# Ribonuclease H and a Minibinder: Substitutions Worked One Step at a Time

The target is bacterial ribonuclease H.

Target sequence: MGTVIIHTDGGCRGNPGKGAWAAIIHDTTGGMKLEIGGSAPHTTNNKMELLAAIEALARLTEPCAVTLISDSTYLVKGMTEWITGWVRRGWKKSDKKPVENRDLWERLIELSKPHRMSWQWVRGHASNPGNERCDVIVNELMDRAHGSSIVRHERQVQ

Starting binder sequence, the first parent sequence: QNLNNPPFTEEVEDLLDMAKDFFEEKGKEKVFAEYKRKYEALKKKGDKEGINELFFQYVTKYSGQQ

Predicted starting complex, target first:
């Protein structure tokens, strides 16, 4: 089973507004690093955090031991603590309203199933280089994107 | 109000909803009341990182590993 470290980040300007996501996928078995990212013209920070993880996991072609590192407590605690309850209760909050971003959560569940997942939270701005690089990519994407355009980032770093 | 709605507001409101569901399911309504009071104080200051810290700390403390 291959070993992969993934760093993710999402950002958004406005509420809601223009956003972007980024991920760095490091195949520690083969030594390959891949940077990916994309902008979105009208979104939220939480959607971008989820999308970063979705897009990174979607790039894996085989079952892996995956460590996914994020500063999003929403993503990390959602996947580690809330998912079971949400599924059991039919994706309803205690006030009976739908859980936000159900479609993205369900995609994450599907993409995570083949892998041995370890979801790790890191404090934002805690000098984690992978997450700092993701933040740079996110901001560059948001700076370049205008109107309804979508800007993408992809770079193999070896 | 909107003057006190920094760009992270959606993110932290989801966390409050999650915390409410988490502590109500565990029968810890008094803990949620304490959490909410601290959350509101941090939100008024615009302290997103403090809100994330608070959520992480409370959820971790009361997670009876499933």
């Amino acid at each position: 089973m291959g070993t992969v470290i993934i760093h993710t980040d999402g950002g958004c300007r406005g509420n809601p507004g223009k956003g972007a996501w980024a991920a760095i996928i490091h195949d520690t078995t083969g030594g390959m690093k891949l940077e990916i990212g994309g902008s979105a013209p009208h979104t939220t920070n939480n959607k971008m955090e989820l999308l970063a993880a979705i897009e990174a996991l979607a790039r894996l072609t085989e079952p892996c031991a995956v460590t996914l590192i994020s500063d999003s407590t929403y993503l990390v605690k959602g996947m580690t603590e809330w998912i079971t309850g949400w599924v059991r209760r039919g994706w309803k909050k205690s006030d009976k309203k739908p859980v936000e971003n159900r479609d993205l959560w369900e995609r994450l569940i599907e993409l995570s199933k083949p892998h041995r997942m370890s979801w790790q939270w890191v404090r934002g701005h805690a000098s984690n280089p992978g997450n700092e690089r993701c933040d740079v990519i996110v901001n560059e994407l948001m700076d370049r994107a205008h109107g309804s355009s979508i800007v993408r980032h992809e770079r193999q770093v070896q | 109000q909107n003057l006190n709605n920094p760009p992270f507001t959606e993110e932290v409101e989801d966390l409050l909803d999650m915390a409410k569901d988490f502590f109500e399911e565990k029968g810890k309504e008094k803990v949620f009341a304490e959490y909410k009071r601290k959350y509101e104080a941090l939100k008024k200051k615009g302290d997103k990182e403090g809100i994330n810290e608070l959520f992480f700390q409370y959820v971790t403390k009361y997670s009876g590993q499933q």

Every structure here, and every stated effect on binding, comes from a prediction model and not from a laboratory test.

## Step 1: Q66H

Weaker or stronger: the binder with Q66H?

Result: Neither; predicted binding is about the same, and the parent sequence stays as it is.

Binder Gln66 is the last residue of the chain, in a loop, and has no steady contact with the target. His66 has none either. The one gain is elsewhere, where binder Glu53 now packs against target Arg123. A likely reason for the flat outcome is that a side chain free of the target has little to offer it, whatever its chemistry.

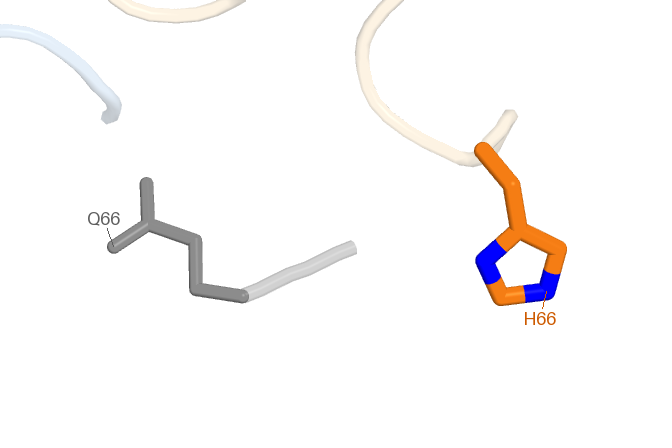
Q66H, with the old side chain in gray and the new one in orange, the old binder laid onto the new pose; no target residue (these would be blue) is close enough to be drawn. In every panel, a dashed line is a polar contact in that particular model; some don't hold up in repeat predictions, and the text doesn't count them.

## Step 2: E53R

Will the target be bound less tightly after E53R?

Result: No, about equally tightly, by prediction. The substitution is not carried forward.

Binder Glu53, on helix 3, forms a salt bridge with target Arg123. Arg53 reverses the charge and sits close to that same arginine, which should be unfavorable. However, binder Glu49, also on helix 3, now forms a salt bridge with Arg123, and binder Met18 picks up packing on Lys77 while Val59 loses its own. The new Glu49 pairing may offset the clash of like charges.

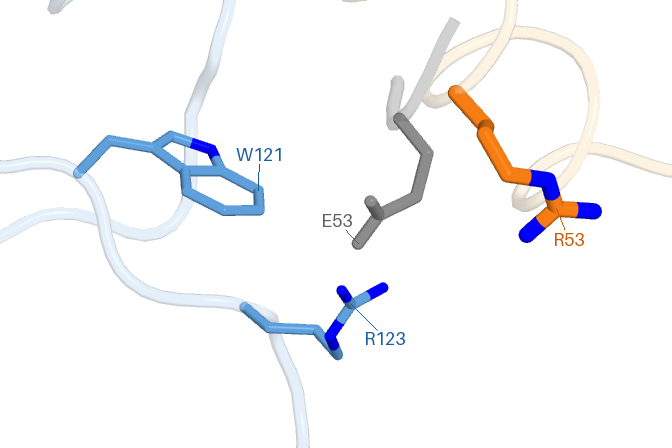
E53R, drawn with target residues Trp121 and Arg123.

## Step 3: F56R

Does F56R impair binding of this binder to the target?

Result: Yes, binding is predicted to be far worse. The parent sequence is unchanged.

Binder Phe56, on helix 3, packs against Thr73, Lys77 and Trp121 of the target. With Arg56 the model no longer settles on a reliable placement for the binder, so there are no new contacts to read. The probable problem is a charged side chain replacing an aromatic one, with Lys77, another positive charge, among its neighbors.

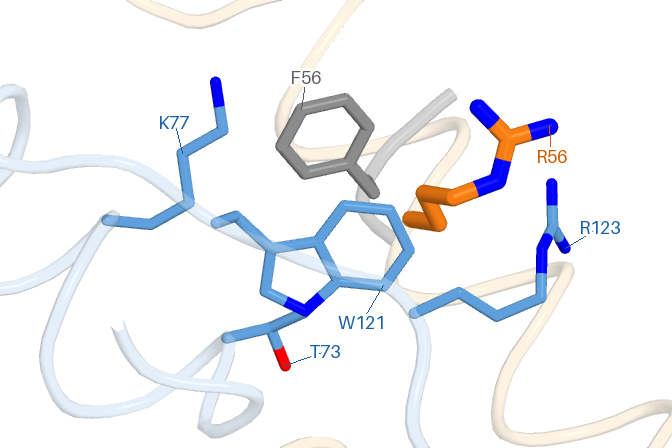
F56R, the variant laid onto the earlier design's pose, with target residues Thr73, Lys77, Trp121 and Arg123.

## Step 4: M18F

Is M18F an upgrade?

Result: No, a steep downgrade in the predictions, and the parent sequence stands.

Binder Met18 lies on helix 1 and packs against Tyr74, Trp82 and Trp86 of the target, while its backbone hydrogen-bonds to Trp82. Phe18 is also hydrophobic, yet the model finds no dependable pose for it. Hydrophobicity alone is evidently not enough here. Perhaps a rigid ring cannot fit among these aromatic residues as flexible methionine does.

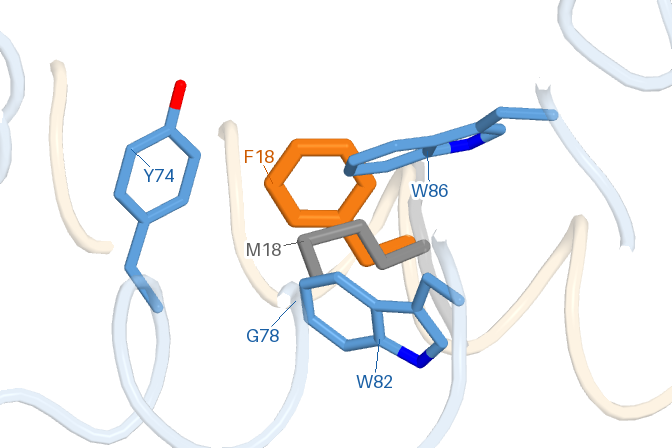
M18F, drawn with target residues Tyr74, Gly78, Trp82 and Trp86.

## Step 5: F22L

Give me a call on F22L: keep, cut, or indifferent?

Result: Cut; predicted binding worsens greatly. Phe22 remains in the parent sequence.

Binder Phe22 sits one helical turn after Met18 on helix 1 and packs against target Trp82. Leu22 is still hydrophobic, but it is smaller and has no ring, and the predicted complex loses its well-defined pose. The likely loss is the aromatic surface that phenylalanine offers to tryptophan.

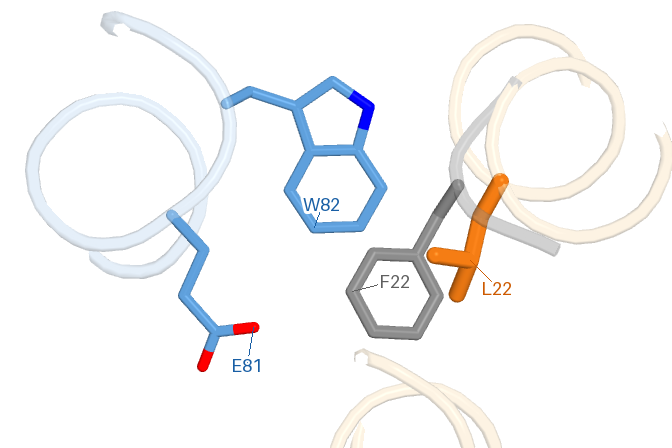
F22L, drawn with target residues Glu81 and Trp82.

## Step 6: D21E

Does D21E strengthen the binding of the binder to the target?

Result: No, predicted binding stays about the same, so Asp21 is retained.

Binder Asp21, on helix 1, packs against target Lys93 and Ser94 and hydrogen-bonds to both the backbone and the side chain of Ser94. Glu21 keeps the packing and the bond to the Ser94 backbone. It gives up the bond to the Ser94 side chain and gains one to Trp86. One contact is traded for another with the negative charge preserved, which fits a flat result.

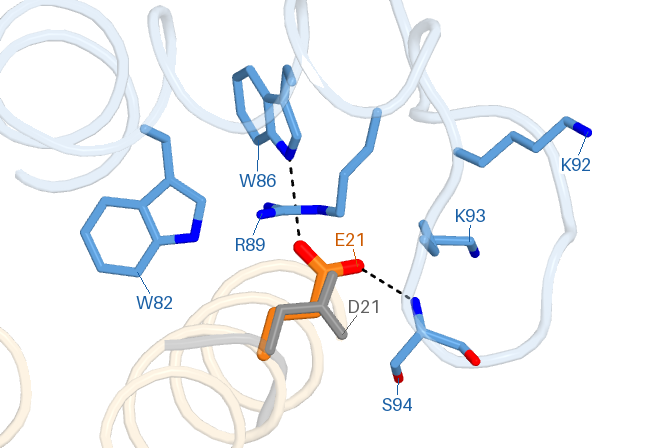
D21E, drawn with target residues Trp82, Trp86, Arg89, Lys92, Lys93 and Ser94.

## Step 7: N52H

Weaker or stronger: the binder with N52H?

Result: Stronger, by prediction. N52H is carried forward, and the parent sequence now has His52.

Binder Asn52 is on helix 3, where it hydrogen-bonds to target Thr73 and packs against it. His52 does both of the same things. Histidine is larger and has an aromatic ring, but the listed contacts do not change, so they do not explain the improvement.

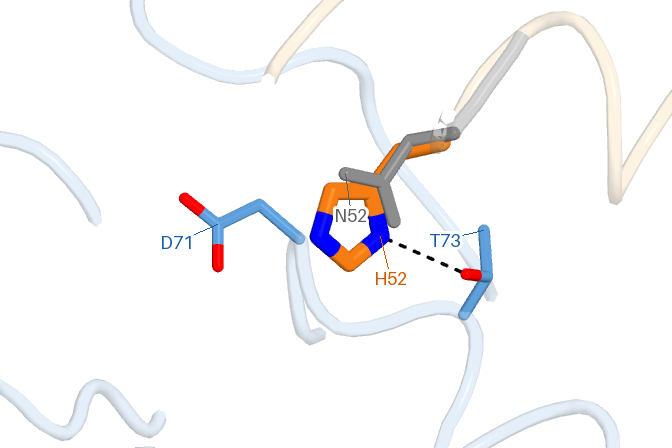
N52H, drawn with target residues Asp71 and Thr73.

## Step 8: E53A

Will the target be bound less tightly after E53A?

Result: Yes, far less tightly in the model's estimate. Glu53 stays.

In the current parent sequence, binder Glu53 packs against target Trp121 and Arg123 and holds its salt bridge with Arg123. Ala53 has no steady contact with the target. Helix 1 shifts its contacts too: Glu11 loses its packing on Asn45 and its backbone hydrogen bond to Asn46, while Asp21 swaps its bond to Ser94 for one to Trp86. The simplest inference is that Arg123 is left without a charged partner.

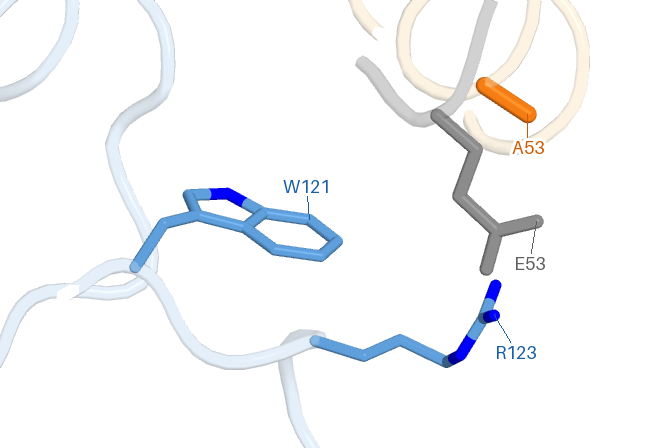
E53A, drawn with target residues Trp121 and Arg123.

## Step 9: E53I

Does E53I impair binding of this binder to the target?

Result: Yes, predicted binding is badly impaired, and the substitution is dropped.

Ile53 is much bulkier than alanine but only grazes target Arg123, and the salt bridge is gone. On helix 1, binder Asp21 leaves Ser94 and forms a salt bridge with Arg89, while the Glu11 backbone loses its bond to Asn46. As with alanine, an uncharged side chain cannot pair with Arg123, and the added bulk does not appear to compensate.

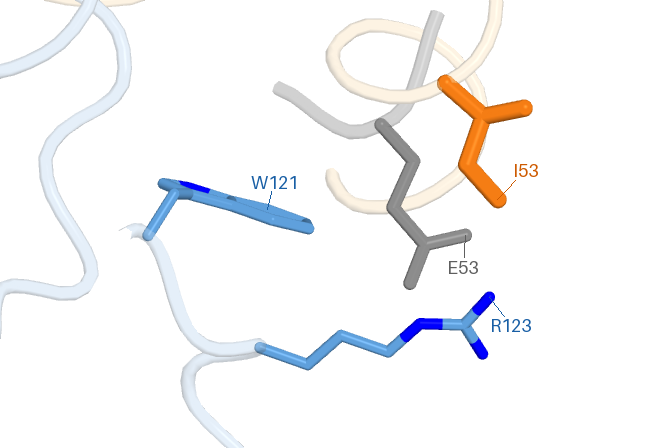
E53I, drawn with target residues Trp121 and Arg123.

## Step 10: E11D

Is E11D an upgrade?

Result: No, a downgrade by prediction, though not among the largest. Glu11 is kept.

Binder Glu11, near the start of helix 1, hydrogen-bonds to target Asn45 and packs against it, and its backbone bonds to Asn46. Asp11 keeps the packing and the backbone bond, and its side chain now bonds to the backbone of Asn46, but the bond to Asn45 is lost. Nearby, Glu10 loses its packing on Asn15 and Asp14 gains packing on Glu100. The shorter acid may simply reach Asn45 less well.

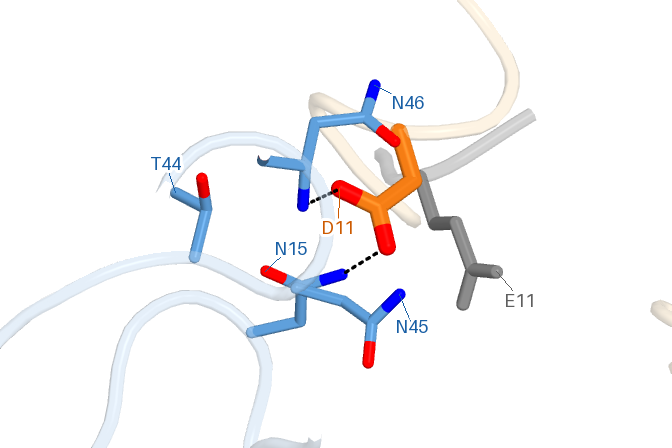
E11D, drawn with target residues Asn15, Thr44, Asn45 and Asn46.

## Step 11: P7S

Give me a call on P7S: keep, cut, or indifferent?

Result: Indifferent; predicted binding is flat, and Pro7 remains.

Binder Pro7 is in the loop before helix 1 and makes only marginal contact with target Asn15. Ser7 packs against Cys12 and hydrogen-bonds to its backbone, and neighboring Pro6 now packs against Gly14 and Asn15. His52 also gains a bond to the backbone of Thr73. Against this, Glu11 loses its packing on Asn45 and its backbone bond to Asn46, and Asp21 loses packing on Ser94. Gains and losses plausibly cancel.

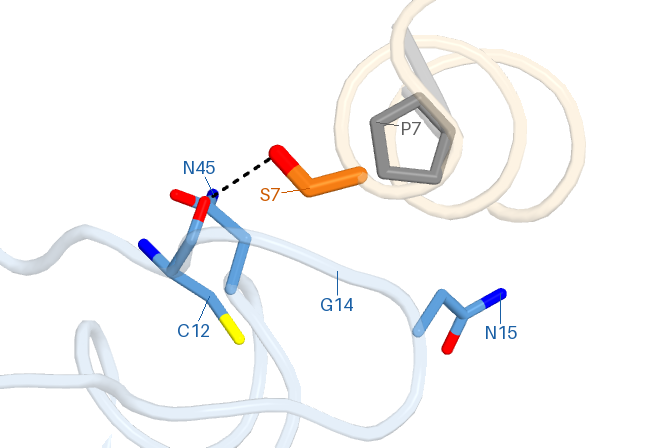
P7S, drawn with target residues Cys12, Gly14, Asn15 and Asn45.

## Step 12: M18W

Does M18W strengthen the binding of the binder to the target?

Result: No, predicted binding gets far weaker. Met18 stays in the parent sequence.

The site is the one from step 4, where binder Met18 packs among Tyr74, Trp82 and Trp86 of the target. Trp18 is larger still than phenylalanine, and again the model gives no trustworthy pose. Both results fit the idea that a bulky ring is poorly accommodated at this position.

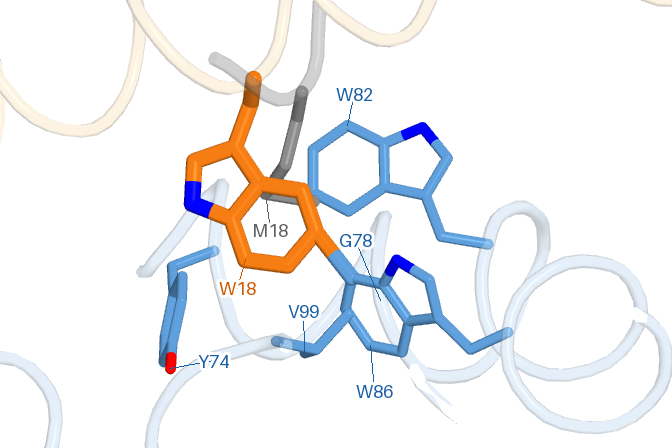
M18W, drawn with target residues Tyr74, Gly78, Trp82, Trp86 and Val99.

## Step 13: F56D

Weaker or stronger: the binder with F56D?

Result: Much weaker, by prediction, so Phe56 is retained.

Asp56 forms a salt bridge with target Lys77, but the packing on Thr73 and Trp121 disappears and the whole pose shifts. Binder Leu15 moves from Tyr74 to Thr73, and Glu11 loses its bonds to Asn45 and Asn46. A favorable charge pair is apparently a poor substitute for the hydrophobic surface of phenylalanine.

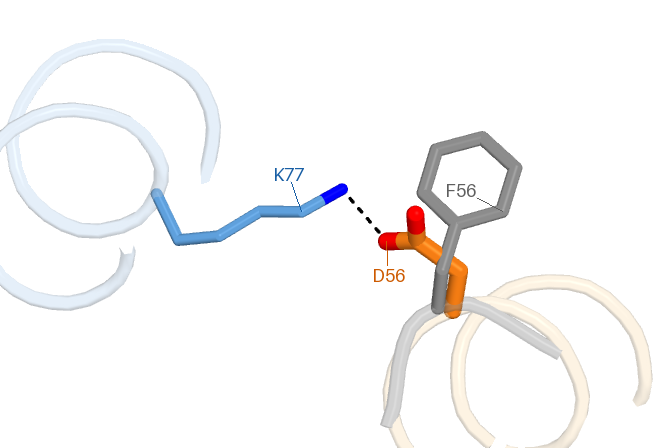
F56D, the old binder laid onto the new pose, with target residue Lys77.

## Step 14: F56R

Will the target be bound less tightly after F56R, now that His52 is present?

Result: Yes, less tightly, according to the model. The substitution is again left out.

This repeats step 3 in the newer parent sequence. The drop is smaller this time, and the pose can be read. Arg56 still packs against target Trp121 but loses Thr73 and Lys77, and it sits near Arg123, a like charge. Binder Thr60 also loses its hydrogen bond to Lys77. Positive charge beside Lys77 and Arg123 is the probable cost.

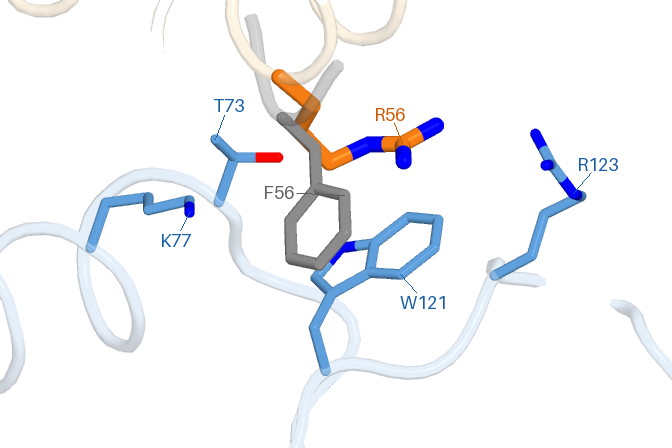
F56R in the His52 parent, drawn with target residues Thr73, Lys77, Trp121 and Arg123.

## Step 15: E53M

Does E53M impair binding of this binder to the target?

Result: Yes, the predicted loss is large, and Glu53 is kept.

Met53 still packs against target Trp121 but loses both the packing and the salt bridge with Arg123. Binder Glu11 gives up its contacts with Asn45 and Asn46, and Asp17 ends up near Glu100, a like charge. Alanine, isoleucine and methionine differ widely in size, yet all three fare badly here, so the missing charge is the likeliest common cause.

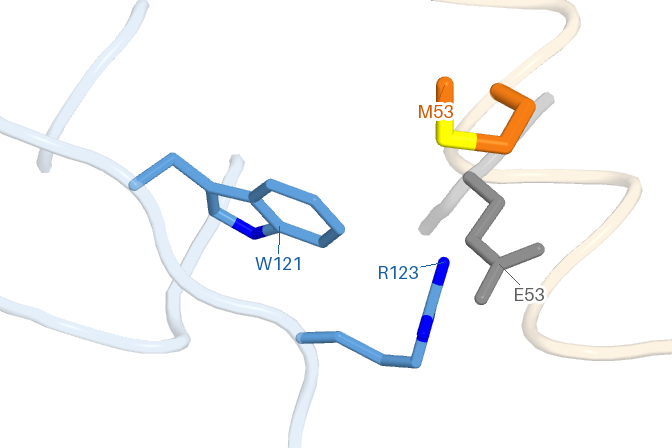
E53M, drawn with target residues Trp121 and Arg123.

## Step 16: F56Q

Is F56Q an upgrade?

Result: No, a severe downgrade in the predictions. The parent sequence does not change.

Gln56 is polar but uncharged, so charge repulsion cannot be the explanation. It only skims Thr73, Lys77 and Trp121, the three target residues that Phe56 packs against. Binder Val59 and Thr60 also lose their contacts with Lys77. The shared fault of arginine, aspartate and glutamine is probably the loss of a hydrophobic, aromatic side chain.

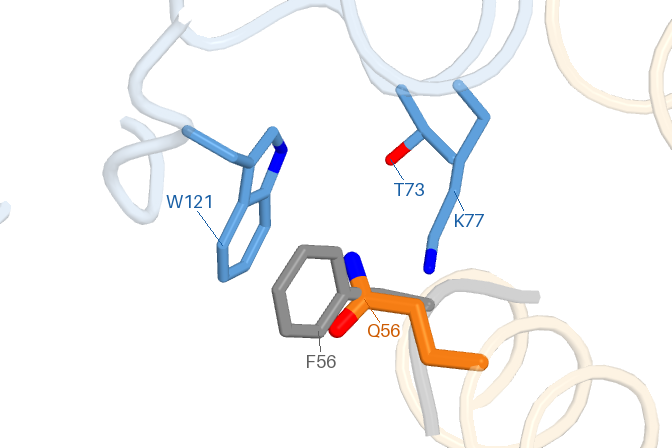
F56Q, drawn with target residues Thr73, Lys77 and Trp121.

## Step 17: D14E

Give me a call on D14E: keep, cut, or indifferent?

Result: Keep; predicted binding improves, and Glu14 joins His52 in the parent sequence.

Binder Asp14, on helix 1, hydrogen-bonds to target Asn46 and packs against Tyr74. Glu14 keeps the Tyr74 packing and adds packing on Glu100, as its longer side chain might allow, but loses the bond to Asn46. The Met18 backbone also loses its bond to Trp82, and Asp21 its packing on Lys93. On contacts alone this looks like a mixed trade, so the improvement is not fully explained.

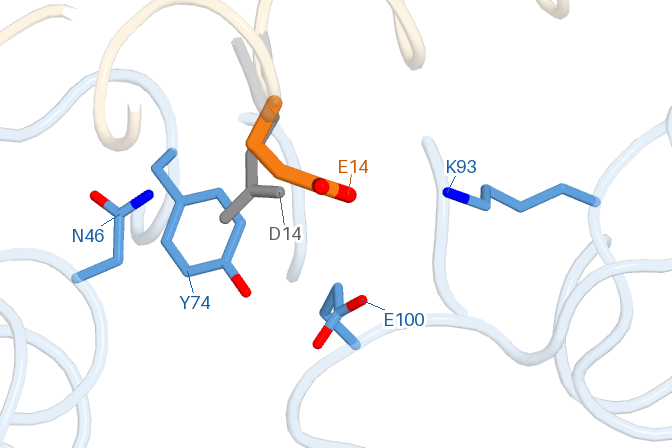
D14E, drawn with target residues Asn46, Tyr74, Lys93 and Glu100.

## The Final Sequence

The best design overall carries N52H and D14E, and it is predicted to bind far better than the starting binder.

Final binder sequence: QNLNNPPFTEEVEELLDMAKDFFEEKGKEKVFAEYKRKYEALKKKGDKEGIHELFFQYVTKYSGQQ

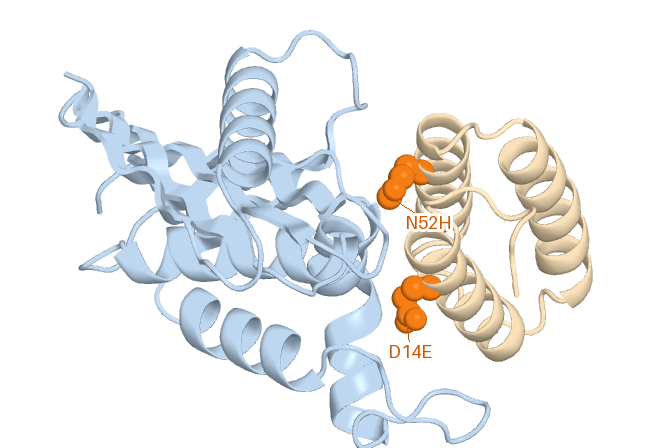
The whole final complex, with the target in pale blue, the binder in pale orange, and the side chains that differ from the start as orange spheres.

## What This Target Wants from a Binder

The predictions favor a binder that lays two helices against the target and matches each position to its surroundings.

On helix 1, position 18 favors methionine among Tyr74, Trp82 and Trp86; phenylalanine and tryptophan both fail there. Position 22 favors phenylalanine against Trp82, and leucine is not enough. Position 21 accepts either acid near Ser94. Position 11 favors glutamate over aspartate, while position 14 favors the reverse of the starting choice, glutamate in place of aspartate, for reasons the contacts leave partly open.

On helix 3, position 56 needs phenylalanine against Thr73, Lys77 and Trp121. Arginine, aspartate and glutamine all lose there, so polar replacements are best avoided. Position 53 favors glutamate, facing Arg123. Uncharged residues do badly, and arginine held level only in the original parent sequence, where Glu49 took over the salt bridge. Position 52 favors histidine over asparagine beside Thr73, though the cause is unclear.

Positions 7 and 66, in the loops, tolerate the changes tried and offer little leverage. Asp17, Glu25, Phe55, Val59, Thr60 and Ser63 also touch the target in the final model, but none was varied, so their importance remains a guess.